# A minibinder at the tryptophan of a DUF2255 protein

A tryptophan on a β-strand offers a binder two things: a broad aromatic face and a ring NH that can donate a hydrogen bond. One such residue marks this site on a DUF2255 family protein from Actinomycetes, between an arginine-rich loop and a helical stretch. The binder is an 88-residue helical miniprotein. All structures and binding effects here are computed, not measured, and may be mistaken.

Target: MEIATTAWTKDELDAFERVSEIRVAGARRDGSLRSWRIVWHAVVDGQLLVRSVNGPEAQWYVGVLRQLRGGVAWDGEERDVAFVLDDSLDDELDAAYVARYGNGAPTRRLNAEPARGTTLRVDAR

Starting binder: MSPEEKRRLAEIMAKIPERVKEKAKELGISESDEEYQDLFQEYLEEVGKKYGLTGLELIEFALDLSSSAEGDPELRRNAQSFINAFFN

That tryptophan is target W40. Each design makes replacements in the binder and is compared with the reference, the best design so far.

## 1. S32→A/E45→N

Binder S32, in a loop, grazes target Q59, while E45 on helix 2 pairs with target R23 and lies near the like-charged E21. Variant S32→A/E45→N is annotated as affinity-lowering in the prediction. N45 finds no steady partner, the pose shifts, and binder E34 leaves target R28. Losing the charge at 45 may loosen helix 2, though neither replacement is tested alone.

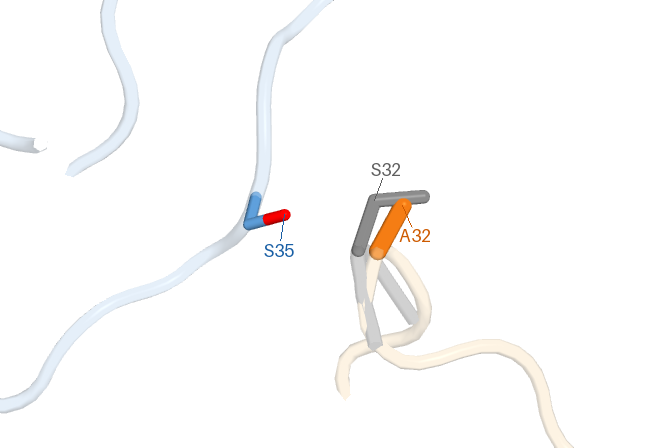
S32→A near target S35, with the old binder laid onto the new pose; the old side chain is gray, the new one orange and the target's residues blue. Each close-up shows one of several predicted models, with close polar atoms joined by dashes; the text goes by what most predictions agree on, which may be fewer bonds.

## 2. L63→F

L63 on binder helix 3 rests against target P106. If the binder takes on L63→F, its engagement will likely be impaired. The ring reaches target A105, P106 and R109, but binder E60 stops packing on target W40. In these surroundings, the added bulk may displace a neighbour.

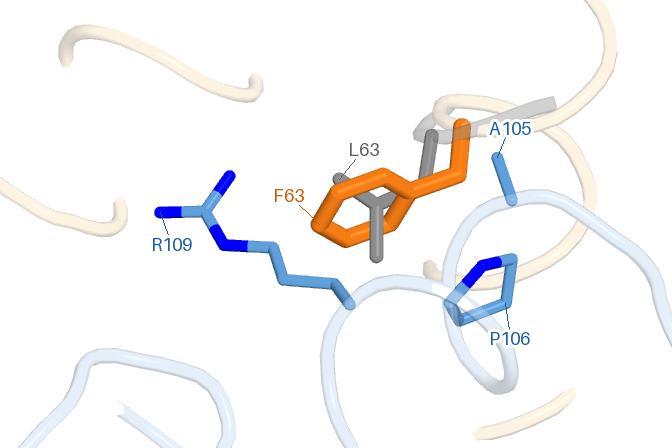
L63→F with target A105, P106 and R109.

## 3. E60→M

E60, also on helix 3, hydrogen-bonds to target W40 and lies against both it and P106. The E60→M variant, modelled in complex, is seemingly a stronger binder and becomes the reference. Methionine gives up the hydrogen bond, keeps the packing and adds target Y101. A flexible nonpolar chain probably suits these rings better than a carboxylate, which is costly to strip of water.

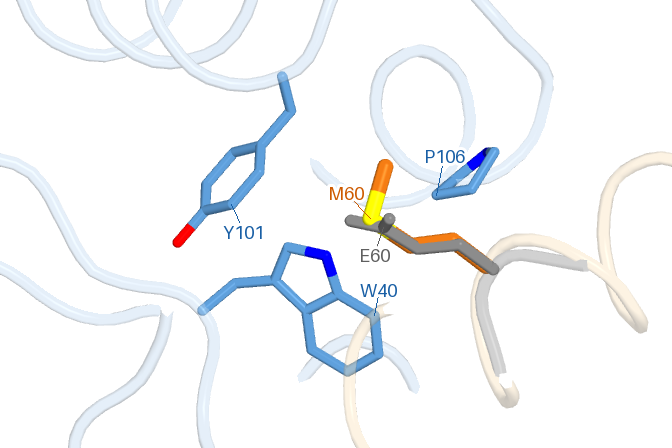
E60→M with target W40, Y101 and P106.

## 4. E34→R/E45→Q

Binder E34 on helix 2 forms a salt bridge with target R28 and contacts the loop from R34 to R37; binder E45 pairs with target R23. Variant E34→R/E45→Q is predicted to be sharply affinity-lowering. The pose shifts, the new arginine meets target W36 and E78, and Q45 has no lasting contact. Removing both acids plausibly spoils the match to this basic surface.

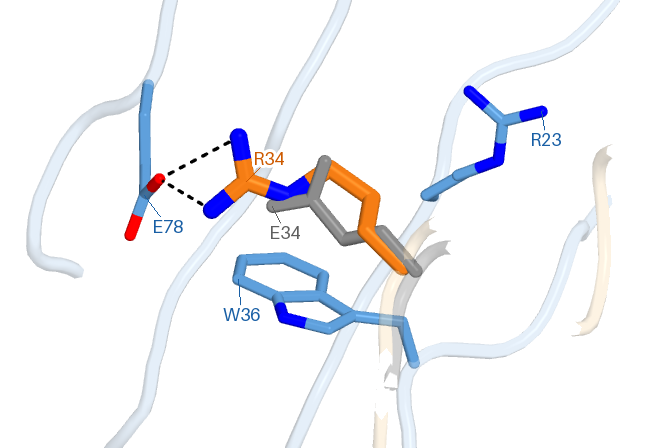
E34→R with target R23, W36 and E78, the old binder laid onto the new pose.

## 5. I83→L

I83 on binder helix 4 makes no steady target contact. With I83→L, engagement will likely be preserved, and the reference stands. Leucine also stays clear of the target, consistent with the unchanged outcome.

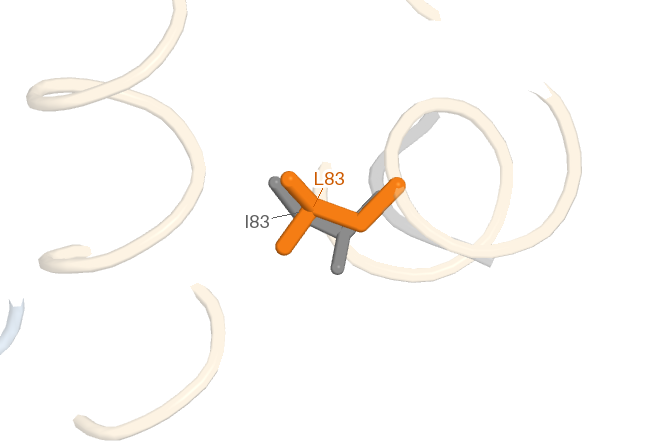
I83→L, with no target residue close enough to draw.

## 6. Q41→N/E45→R/G55→A

Binder Q41 on helix 2 hydrogen-bonds to the backbone of target W36 and I38, E45 pairs with target R23, and G55 on helix 3 brushes target E21 and I38. The modelled variant is seemingly a much weaker binder. In a shifted pose, N41 bonds to target E21 instead, and the other new residues make no steady contact. The shorter amide may fall short of the backbone, and R45 may be repelled by target R23.

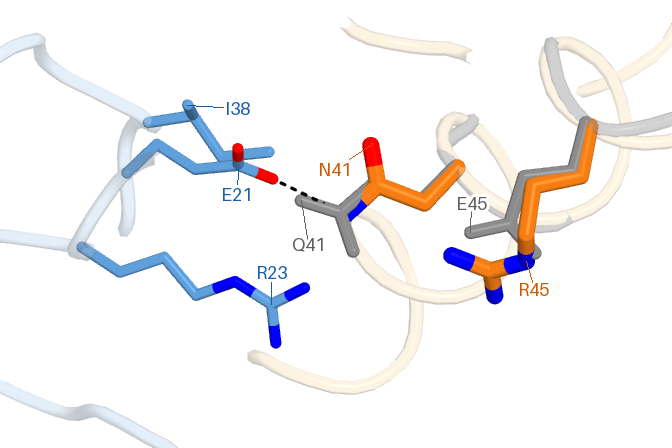
Q41→N/E45→R with target E21, R23 and I38, the old binder laid onto the new pose.

## 7. D38→E/Q41→A/D64→L

Binder D38 on helix 2 bonds to target S35 and R37. Q41 holds the backbone of target W36 and I38, and D64 on helix 3 holds that of A105. This variant is annotated as strongly affinity-lowering in the prediction. No reliable placement emerges, so new contacts cannot be read. Disturbing polar anchors on both helices may be too much.

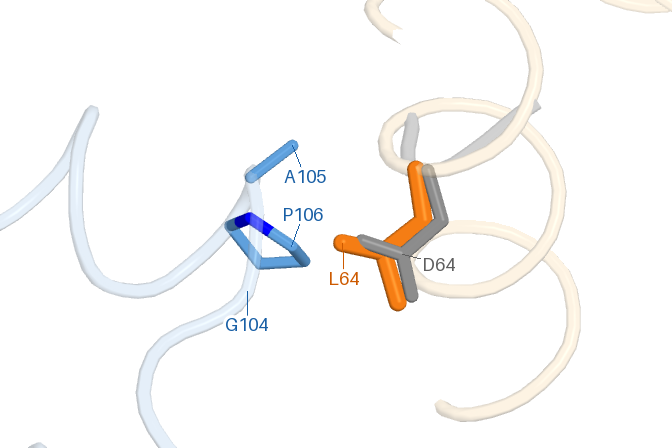
D64→L near target G104, A105 and P106, the variant laid onto the earlier design's pose.

## 8. L65→G/S67→E

On binder helix 3, L65 has no steady target contact and S67 only skims target A105 and R108. If the binder takes on L65→G/S67→E, engagement will likely be enhanced, and both replacements are carried forward. E67 lies against target A105 and forms a salt bridge with R109, while G65 remains uninvolved. The new charge pair is the plausible cause, although it is not isolated.

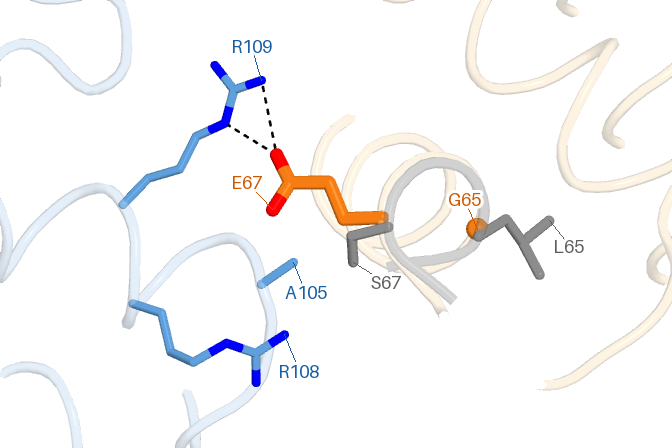
S67→E/L65→G with target A105, R108 and R109.

## 9. L63→F

In the current reference, binder L63 touches target P106 and R109. The modelled L63→F variant is seemingly far weaker. The ring lies on target A105 and P106, but binder M60 loses P106 and D64 loses its bond to the A105 backbone. Again the ring appears to gain its place at its neighbours' expense.

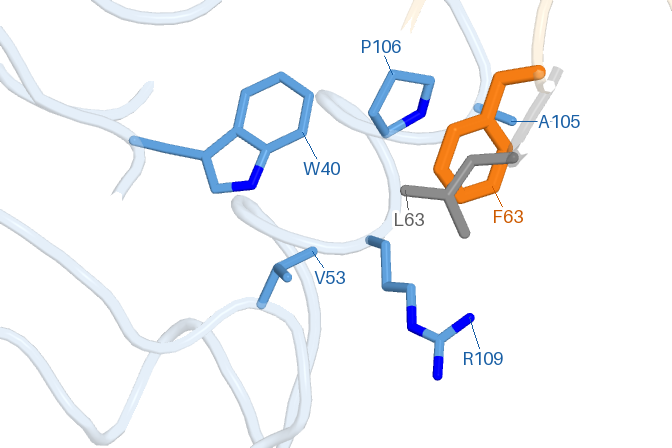
L63→F with target W40, V53, A105, P106 and R109.

## 10. D38→A

Binder D38 hydrogen-bonds to target S35 and pairs with R37. Variant D38→A is predicted to be strongly affinity-lowering. Alanine scarcely reaches S35, and binder E34 also loses a hydrogen bond to that serine. Position 38 appears to support a polar network that a methyl group cannot sustain.

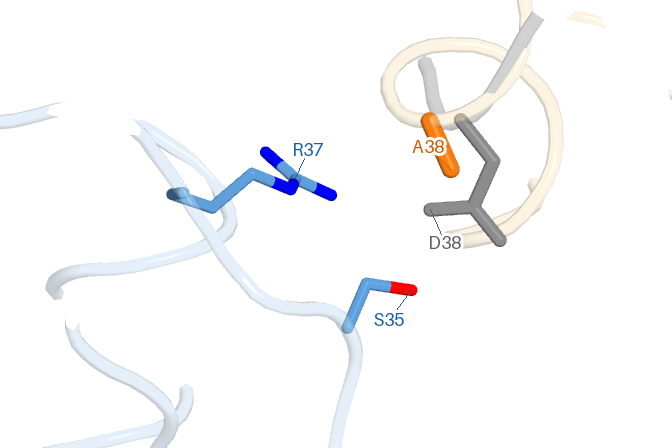
D38→A with target S35 and R37.

## 11. L63→F/S66→A/I83→L

Binder L63 touches target P106 and R109, S66 on helix 3 has no steady contact, and I83 just grazes target R109. With these replacements, engagement will likely be enhanced, and all three enter the reference.

F63 again covers target A105 and P106, and A66 stays off the target. L83 now packs against target P106 and R109 and bonds through its backbone to N54, while binder T54 and E57 reach target S20. Since F63 alone is unfavourable and L83 alone was neutral in an earlier reference, the gain seems cooperative. Repacking of helices 3 and 4 might accommodate the ring.

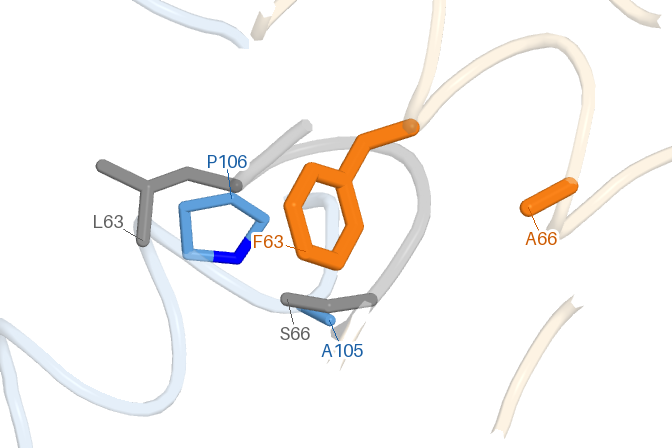
L63→F/S66→A with target A105 and P106, the old binder laid onto the new pose.

## 12. M60→E/F63→L/E67→S

Binder M60 touches target W40 and Y101, F63 covers A105 and P106, and E67 contacts G104 and A105 and now pairs with R108. Modelled with these three starting residues restored, the design is seemingly a weaker binder. E60 still meets both aromatic rings, but L63 touches only P106 and S67 loses hold. Reduced coverage and the missing salt bridge may both contribute.

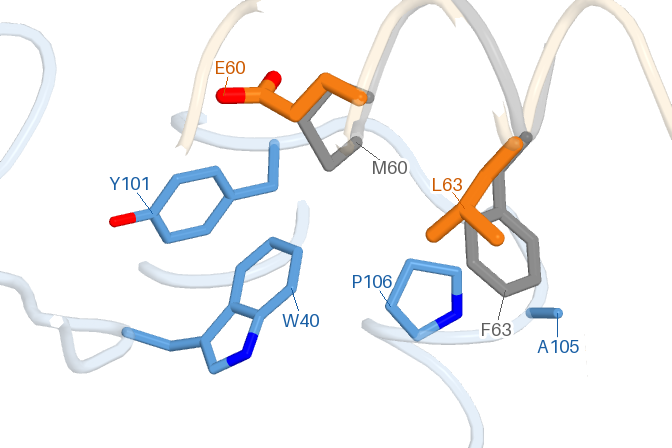
M60→E/F63→L with target W40, Y101, A105 and P106.

## 13. D38→E/F63→Y

Binder D38 engages target S35 and R37, and F63 lies on target A105 and P106. Variant D38→E/F63→Y is annotated as affinity-lowering in the prediction. Tyrosine keeps the same partners, whereas E38 keeps S35 but loses R37. The longer acid may fit this loop poorly, though a cost from the tyrosine hydroxyl cannot be excluded.

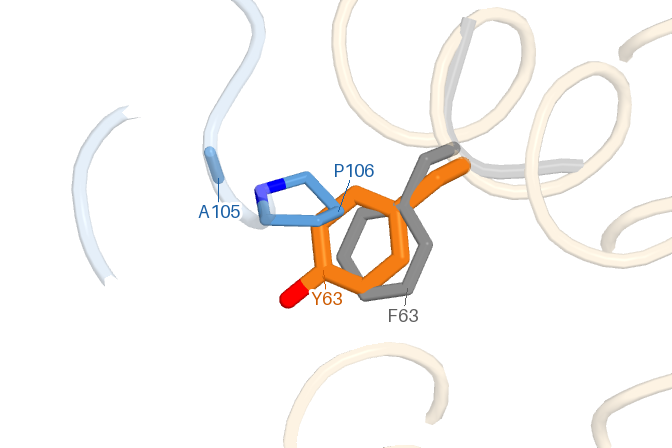
F63→Y with target A105 and P106.

## 14. E57→K/L83→Y

Binder E57 on helix 3 touches target S20, and L83 contacts target N54, P106 and R109. If the binder takes on E57→K/L83→Y, engagement will likely be impaired. K57 still meets S20. Y83 extends to target W40 and V53 but loses the N54 bond, and binder I59 comes away from W40. The tyrosine may crowd an occupied surface, though the charge reversal could also matter.

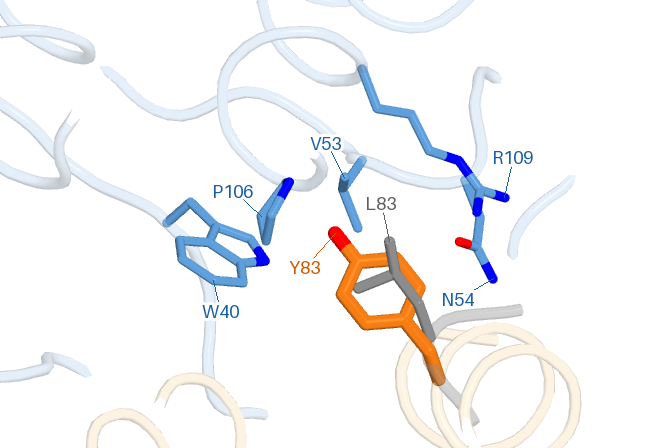
L83→Y with target W40, V53, N54, P106 and R109.

## 15. Q41→A/F63→L/N84→D

Binder Q41 holds the backbone of target W36 and I38, F63 covers A105 and P106, and N84 on helix 4 bonds to target N54 and R109. The modelled variant is seemingly a weaker binder. D84 gains a salt bridge with R109, but A41 loses contact and L63 keeps only P106. The new charge pair apparently fails to offset these losses.

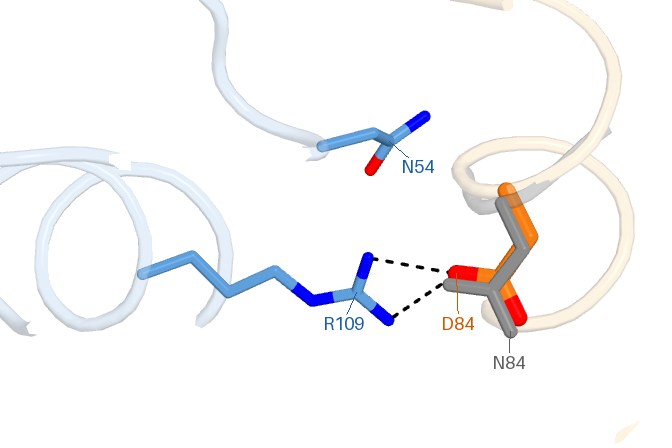
N84→D with target N54 and R109.

## 16. D38→S/E45→I

Binder D38 engages target S35 and R37, and E45 pairs with target R23. Variant D38→S/E45→I is predicted to be sharply affinity-lowering. S38 hydrogen-bonds to both former partners and I45 leans on target I38, but both salt bridges vanish, as do contacts with target S20. Helix 2 may depend on its negative charge, though the separate costs are unresolved.

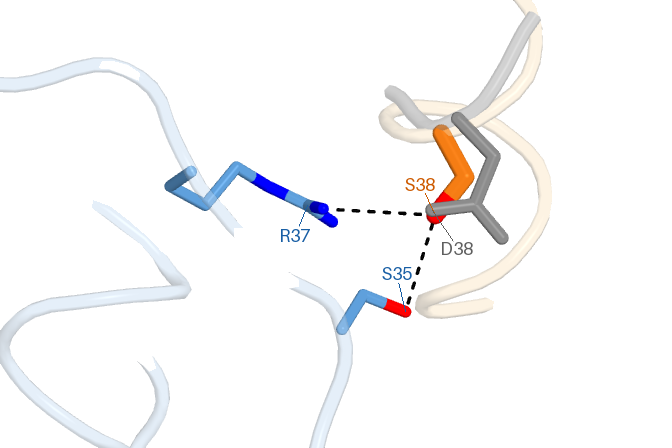
D38→S with target S35 and R37.

## 17. D38→N

Binder D38 again starts out bonded to target S35 and R37. With D38→N, engagement will likely be preserved, and the reference keeps its aspartate. Asparagine hydrogen-bonds to both partners without a charge. Set beside the alanine result, this suggests that well-placed hydrogen bonds matter more here than the salt bridge itself.

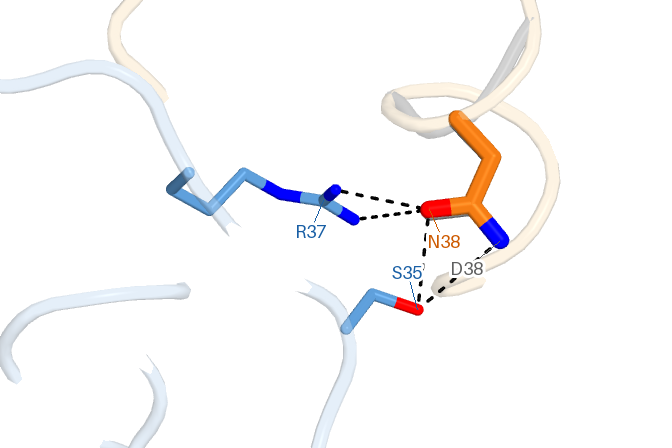
D38→N with target S35 and R37.

## What the predictions favor

Design 11 is the best overall, with a confidently modelled interface and far better predicted binding than the start. It carries E60→M/L63→F/L65→G/S66→A/S67→E/I83→L.

Final binder: MSPEEKRRLAEIMAKIPERVKEKAKELGISESDEEYQDLFQEYLEEVGKKYGLTGLELIMFAFDGAESAEGDPELRRNAQSFLNAFFN

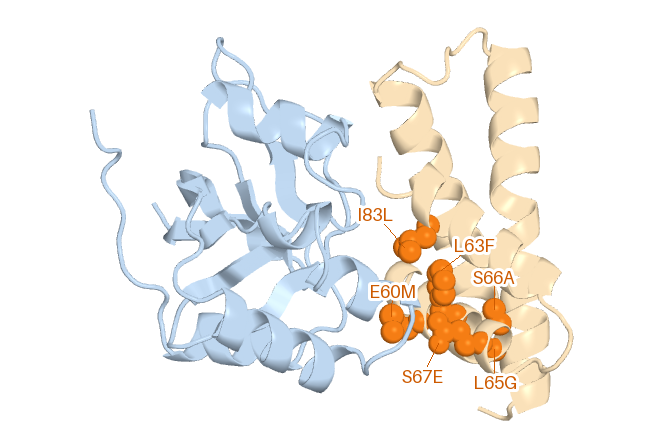
The whole final complex, with the target pale blue, the binder pale orange and side chains that differ from the start as orange spheres.

Along binder helix 2, the predictions favor polar side chains: acids at 34 and 45 facing target R28 and R23, aspartate or asparagine at 38 for target S35 and R37, and glutamine at 41 for the target backbone. Positions 34, 41 and 45 are altered only in combinations, so their individual weights remain uncertain.

Around target W40, they favor nonpolar packing from binder M60, alongside the untested L56, I59 and F87. Binder E67 supplies an acid near target R108 and R109. Phenylalanine at 63 is favored over target A105 and P106 only in company with A66 and L83.

The changes to avoid, on these predictions, are alanine at 38, F63 on its own, and combinations that remove the acid at 45, shorten Q41 or bring tyrosine to 63 or 83.